Variants of a nanobody against an archaeal HypC chaperone

The target was an archaeal hydrogenase formation chaperone of the HypC/HybG/HupF family.

Target sequence: MCVAYPGKVIEINGEFAKVDFGGTVKDNVLISLVNAKVGDYVLVHAGYAIQIVDEEEARKTIELWEEMTKELDEEQKRRDLYEAIGGKGE

Starting nanobody, numbered sequentially: EVQLVESGGRLVRTGGSLRLSCAASGRTSSISYVGWFRQAPGKEREVVAAIKWSRGTTWHADFVKGRFTISRDNAKNTVYLQMNSLKPEDTAVYYCAALAKDDDGGLQLYWGQGTQVTVSS

Computed backbone of the complex, before any changes:
């Protein structure tokens, strides 16, 4: 089963918004198709917000993934930084 | 599209071991994370363990640390959950799920159909 992952609208400038997918932010999401406000949760497809989703349903989905994706991403960032400064002899 | 198929769930005795498999197919290069989740009757679904698809960094929930291990076979698009020292409270339907990036910067969430694990006293 395939479901678009909900993102939170964190900033709006005209027809465009910044949408946060749990630490990953997509700029320039077109919101003119929906009446989204800052704080709303939206589904994004092809750069467009196509639907405003119920906050409780969105939070359930996000909560299932948020803790572990944050921890995995932080560990990956530490690993990437180590490698970027020559930790493997480069 | 990504498709996920779980297998390996069965009845085991307390203290036993079991390995679950999650076979991924389709656009597997788009996968960022794969996680194992479980849902016991009358309870909310909860995350068990997860792995970053490409780099192999792993995460395990505290309630399974030392007992369950998530891993991936790099030659196959398959993620495993090795479950040791099983307890009756581990009885649940186990799901694998993937979070994948689409071509346009959005995220897609794919769920398998689940595999039943039952741990008897």
């Amino acid at each position: 089963m395939c479901v678009a992952y909900p993102g939170k609208v964190i900033e709006i400038n005209g027809e465009f918004a910044k949408v946060d997918f749990g630490g990953t932010v997509k700029d320039n999401v077109l919101i003119s198709l929906v009446n989204a406000k800052v704080g709303d949760y939206v589904l994004v497809h092809a750069g467009y917000a196509i639907q405003i989703v119920d906050e409780e349903e969105a939070r359930k989905t996000i909560e299932l993934w948020e803790e572990m994706t944050k921890e995995l991403d932080e560990e990956q960032k530490r690993r990437d930084l180590y490698e970027a400064i020559g930790g493997k002899g480069e | 599209e990504v498709q996920l198929v779980e297998s390996g769930g069965r009845l085991v005795r307390t203290g036993g071991s079991l390995r679950l498999s999650c076979a991924a197919s389709g656009r597997t290069s788009s996968i960022s994370y794969v996680g194992w989740f479980r849902q016991a009757p009358g309870k909310e679904r909860e995350v068990v363990a997860a792995i970053k698809w490409s780099r192999g960094t792993t995460w395990h929930a505290d309630f399974v640390k030392g007992r369950f291990t998530i891993s991936r076979d790099n030659a196959k698009n398959t993620v495993y959950l090795q479950m040791n020292s099983l307890k009756p409270e581990d009885t649940a339907v186990y799901y694998c799920a993937a979070l994948a990036k689409d071509d346009d910067g959005g995220l897609q969430l794919y769920w398998g159909q689940g595999t039943q694990v039952t741990v008897s006293s």

All structures and binding outcomes described here were computed, and none came from an assay.

1. The K52Y/W59Y mutant was predicted to bind far less tightly than the starting nanobody. In CDR2, K52 had formed a salt bridge with target D73, while W59 had lain against target M68 and L72 and hydrogen-bonded to E71. No reliable complex emerged. Losing the charge or the broad indole ring could have been responsible.

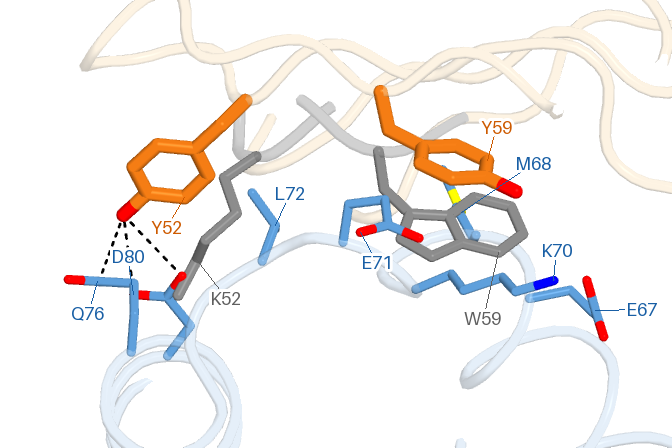
Binder mutations K52Y and W59Y, with old side chains gray, new ones orange, and target residues including M68, E71, L72 and Q76 blue. The close-ups each come from a single predicted structure, whose polar contacts are dashed; a bond that most other predictions lack is treated as absent in the text.

2. Y110W yielded a binder predicted to match the current lead, still the starting sequence, and was not kept. Either ring at this CDR3 position rested against target C2, so the larger one apparently added nothing useful.

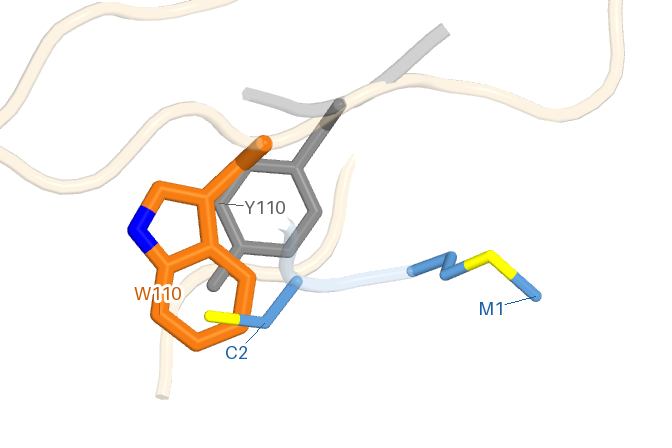
Y110W beside target M1 and C2.

3. Under T58F, predicted affinity held steady, and the lead was unchanged. Both side chains only grazed target L72, suggesting that this CDR2 position lay at the margin of the interface. Binder R55 lost its salt bridge to target E83 without evident cost.

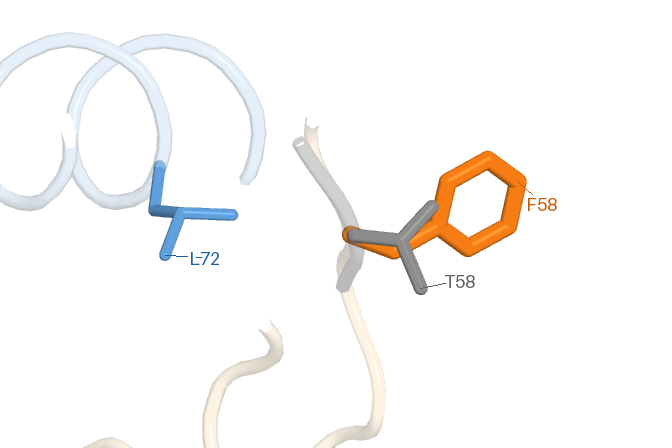
T58F with target L72.

4. The Y33F/L109W mutant was expected to bind far more weakly than the current lead. Y33 in CDR1 had contacted target T69 and L72 and hydrogen-bonded to D73, while L109 in CDR3 had paired backbones with target V3 and leaned on W65. The mutant could not be placed reliably, perhaps because of the missing hydroxyl, crowding at 109, or both.

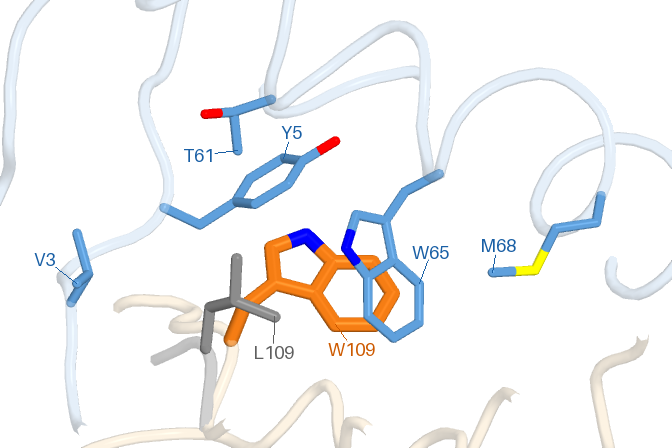
L109W laid onto the earlier design's pose, near target V3, Y5 and W65.

5. Y33L gave a looser binder in the prediction, with no dependable bound structure. Leucine offered neither the flat ring that had met target T69 and L72 nor a hydroxyl for target D73, so hydrophobicity alone seemed insufficient here.

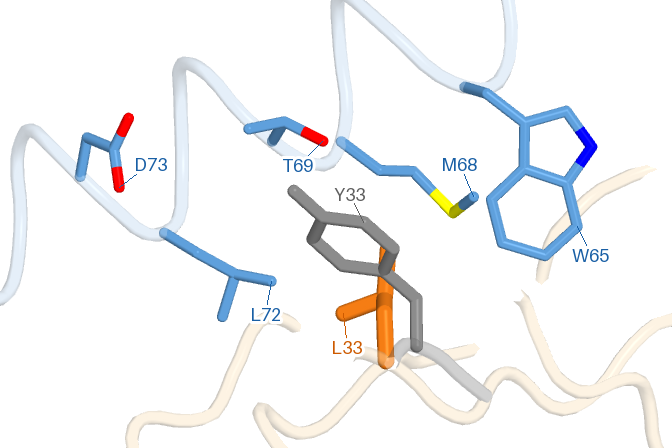
Y33L with target T69, L72 and D73.

6. With D104T, computed affinity stayed about level, and aspartate was retained. This CDR3 residue kept its backbone hydrogen bond to target K26, which may explain the tolerance. Its contact with target A46 disappeared, as did that between binder V47 and target M68.

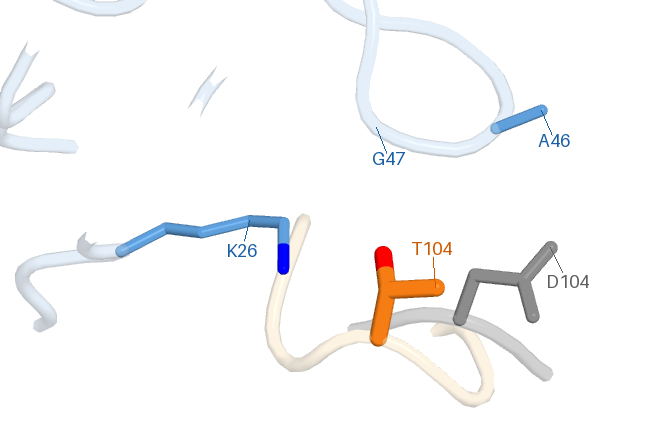
D104T near target K26, A46 and G47.

7. The K52I/T58I mutant was predicted to bind much less tightly than the current lead, and its placement was uncertain. Isoleucine could not replace the salt bridge from K52 to target D73. Since position 58 had tolerated phenylalanine, the lost lysine was the likelier cause, although it was not tested alone.

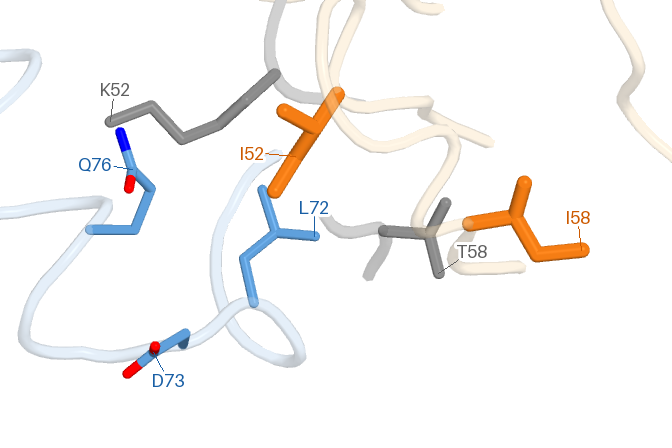
K52I and T58I with target L72, D73 and Q76.

8. Y33W with L107I produced a far weaker predicted binder and no trustworthy complex. L107 in CDR3 had nestled against target Y5 and F21 and shared a backbone hydrogen bond with Y5. Branching near the backbone might have disturbed that fit, or tryptophan at 33 might have failed to reproduce the bond to target D73.

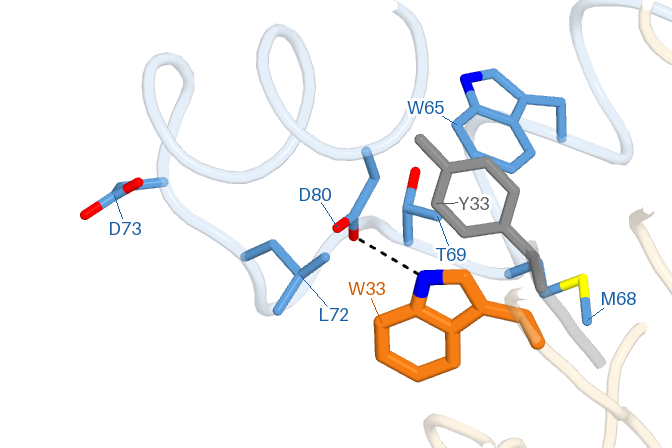
Y33W among target W65, T69, L72 and D73.

9. Under L107P and L109Q, predicted affinity rose sharply, and this mutant became the current lead. P107 stayed against target Y5 and F21 but lost the backbone bond to Y5. Q109 preserved the backbone pairing with target V3 and the contact with W65, adding packing against V3 and a hydrogen bond to W65. Binder Y33, A50 and W111 also gained contacts along the target helix. Proline may have stiffened the loop while glutamine supplied a polar partner for the target's indole, but their contributions were not separated.

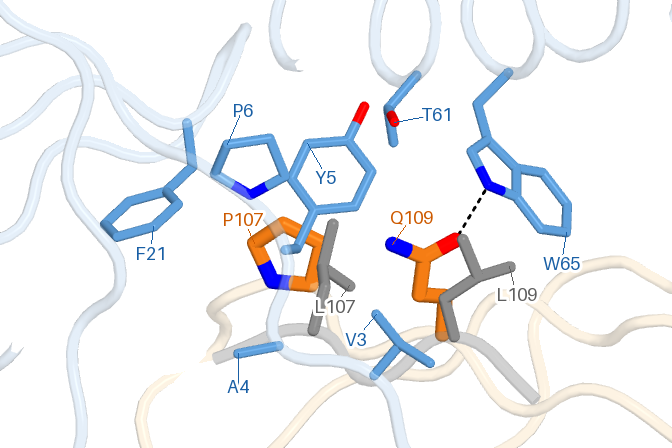
L107P and L109Q with target V3, Y5, F21 and W65.

10. The T57D/W59N mutant was expected to bind less tightly than the new lead. In CDR2, D57 exchanged hydrogen bonds to target Q76 and R79, and contact with E75, for a salt bridge to R79. N59 still touched target E71 and L72 and bonded to the backbone of M68. The new polar contacts perhaps failed to repay the loss of a large aromatic surface.

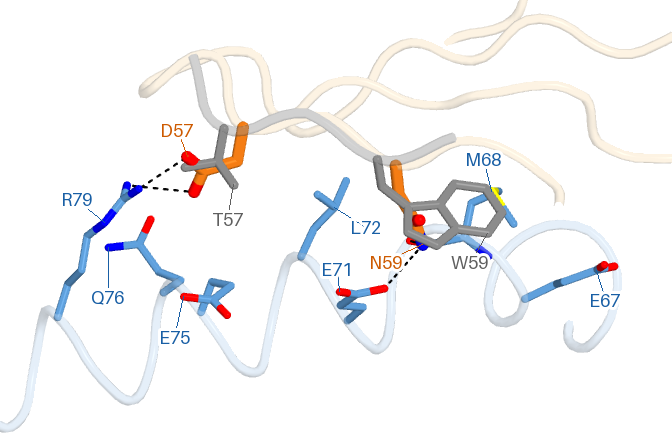
T57D and W59N with target M68, E71, L72, Q76 and R79.

11. A50F with K52Y yielded a far looser binder in the calculation, without a credible bound arrangement. The small A50 of CDR2 had fitted against target M68 and L72, where a phenyl ring probably lacked room. Tyrosine at 52 also removed the charge facing target D73.

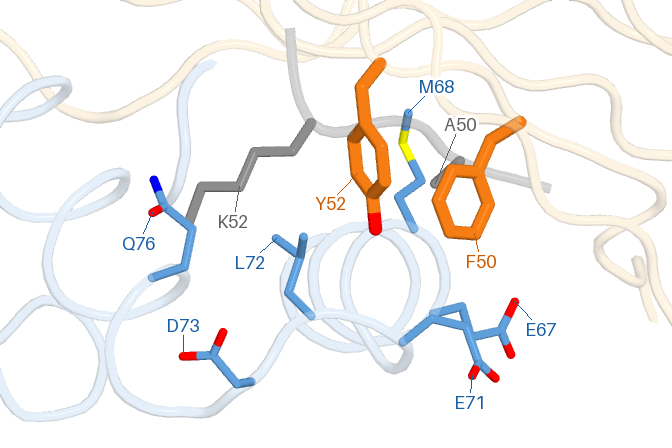
A50F and K52Y near target M68, L72, D73 and Q76.

12. Under A98V and L99F, modelled affinity fell. In CDR3, residue 98 still only brushed target W65, and F99 met target Y5 and W65 as leucine had. A salt bridge from binder E44 to target K60 was lost while other contacts formed, leaving no clear explanation.

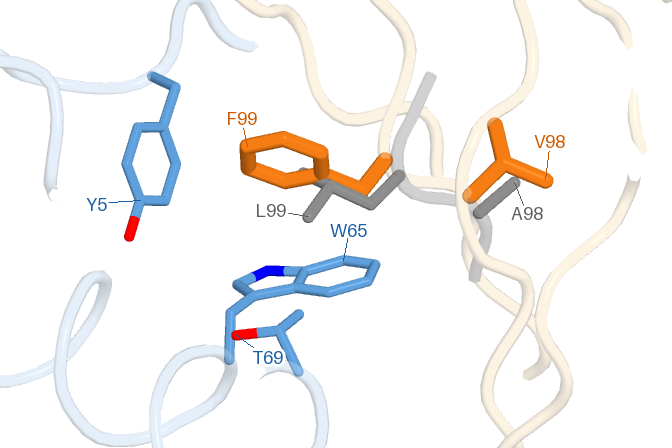
A98V and L99F with target Y5, W65 and T69.

13. The G106T/Q109R mutant was predicted to bind more weakly than the current lead. T106 in CDR3 reached target F21 and V44, which glycine had not. R109 added contacts with target Y5, T61 and the A4 backbone, but lacked the hydrogen bond to W65. That loss, or the broken salt bridge from binder D102 to target K26, may have outweighed the gains.

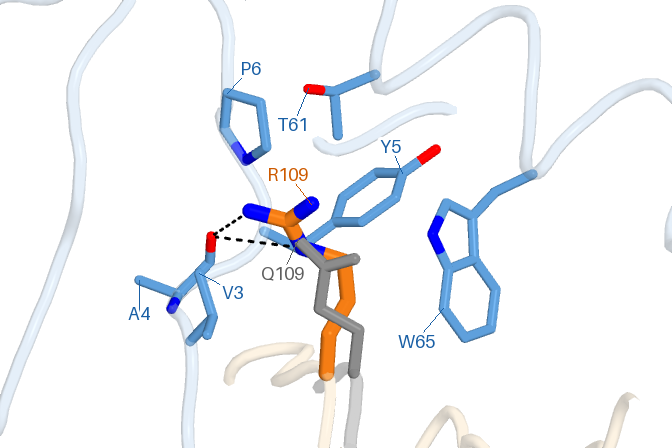
Q109R among target V3, A4, Y5, T61 and W65.

14. Q108W, applied to this lead, gave a much looser predicted binder. Q108 in CDR3 had only skimmed target C2, V3 and A4. The mutant had no reliable placement, so contacts could not explain the drop.

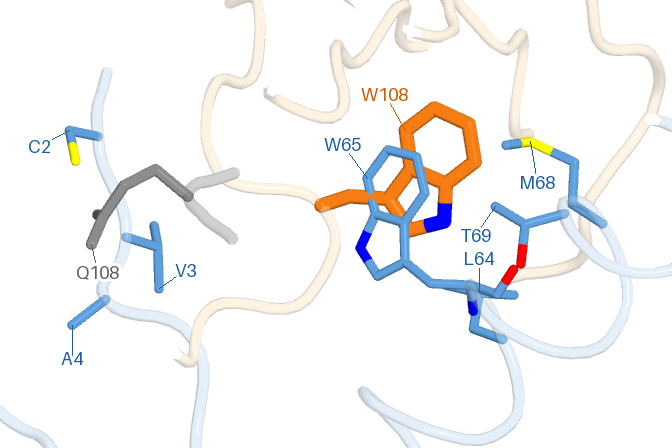
Q108W laid onto the earlier design's pose, with target C2, V3, A4 and W65.

15. With G106V, predicted affinity went up, and the mutation was carried forward. Glycine had scarcely reached target T24 and K26, whereas valine settled against target F21 and V44, plausibly burying a hydrophobic patch. Among other shifts, binder W59 gained contact with target M68, and binder Q109 bonded to the backbone of target A4.

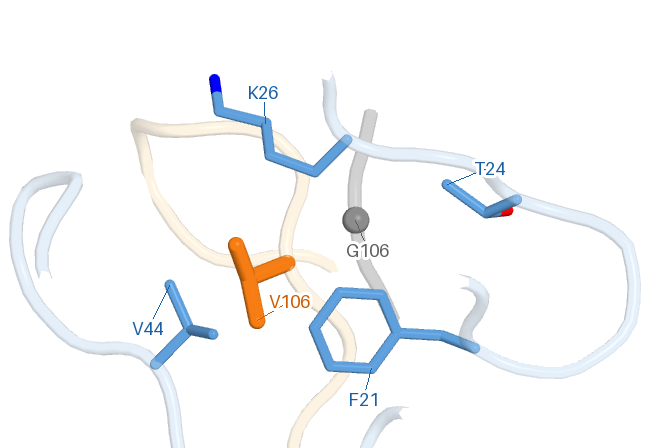
G106V with target F21, T24, K26 and V44.

16. The Q108F mutant was expected to bind less tightly than the current lead. The ring rested on target A4, but neighbouring binder Q109 lost its bond to that residue and its contact with target Y5. The limited new packing apparently did not offset this disturbance.

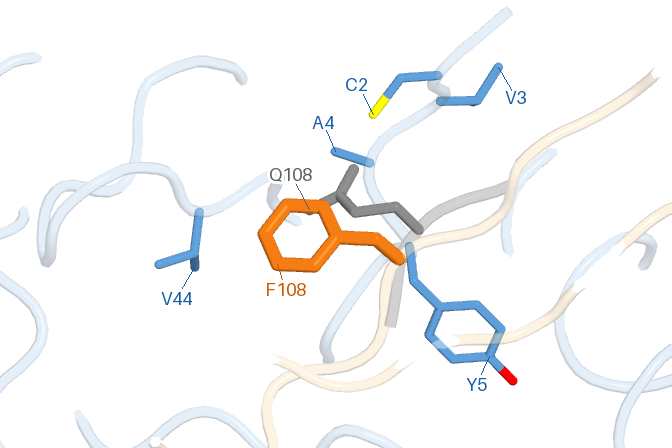
Q108F near target C2, V3, A4 and Y5.

17. T57Q with Q108W yielded a tighter predicted binder, which became the current lead. Q57 lay against target Q76, giving up threonine's hydrogen bonds to target Q76 and R79. W108 spread across target C2, V3, A4 and H45, and unlike phenylalanine it left the contacts of binder Q109 intact. Because Q108W had fared badly in mutant 14, its fit presumably depended on V106, Q57 or both, and neither new mutation could be credited alone.

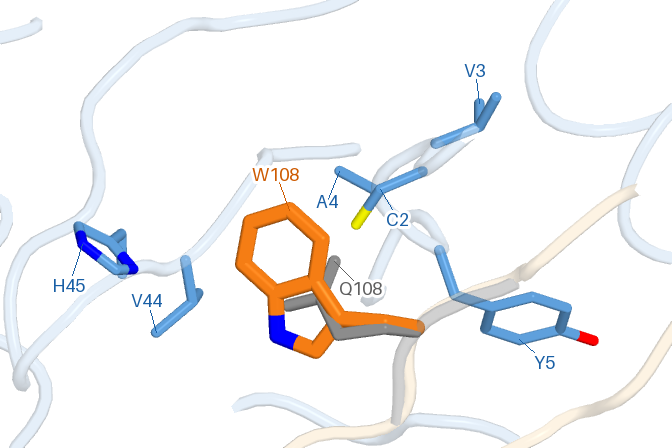
Q108W with target C2, V3, A4 and H45.

18. Under R55G and L99G, computed affinity dropped steeply, and no convincing complex remained. R55 in CDR2 had formed salt bridges with target D80 and E83, despite the nearby positive charge of target R79. L99 had lain against target Y5 and W65. Glycine removed both side chains and may also have made the loops too flexible.

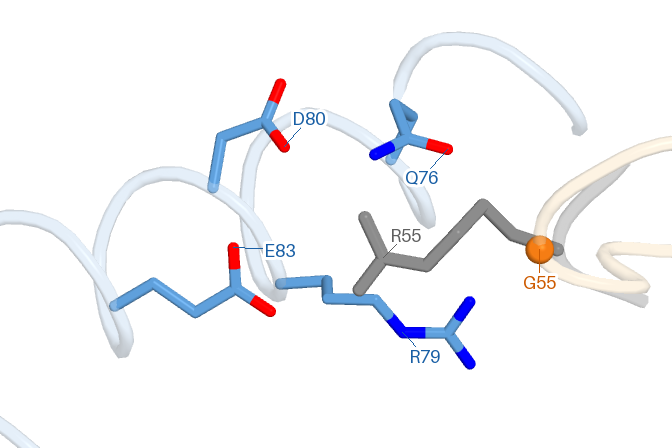
R55G with target Q76, R79, D80 and E83.

The best design overall was mutant 17, which carried T57Q, G106V, L107P, Q108W and L109Q and was predicted to bind far more tightly than the starting nanobody.

Final sequence: EVQLVESGGRLVRTGGSLRLSCAASGRTSSISYVGWFRQAPGKEREVVAAIKWSRGQTWHADFVKGRFTISRDNAKNTVYLQMNSLKPEDTAVYYCAALAKDDDGVPWQYWGQGTQVTVSS

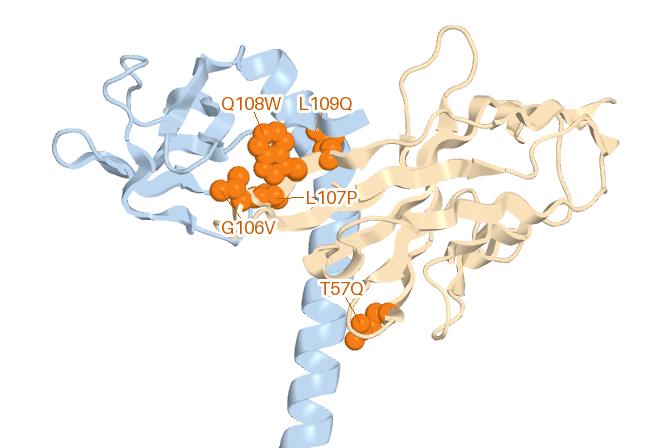
The final complex, with the target pale blue, the binder pale orange and side chains that differ from the start as orange spheres.

The predictions favored a binder that held two regions of this target. Along the target helix, they favored binder Y33 and W59, whose rings covered target L72 while hydrogen-bonding to D73 and E71, respectively. Positive side chains at binder 52 and 55 met target D73, D80 and E83, a small A50 sat against target M68, and binder F37, L99 and W111 surrounded target W65.

At the target's N-terminal strand and the adjoining hydrophobic patch, the predictions favored backbone pairing through binder 109 and 111, valine at 106, and proline at 107 together with glutamine at 109. Tryptophan at 108 was favored only alongside V106 and Q57. Binder positions 58, 104 and 110 accepted the substitutions tried without predicted gain. The changes to avoid, though mostly tested in pairs, were replacing Y33 or W59, removing the charge at 52 or 55, enlarging A50, and exchanging L99 for glycine or phenylalanine.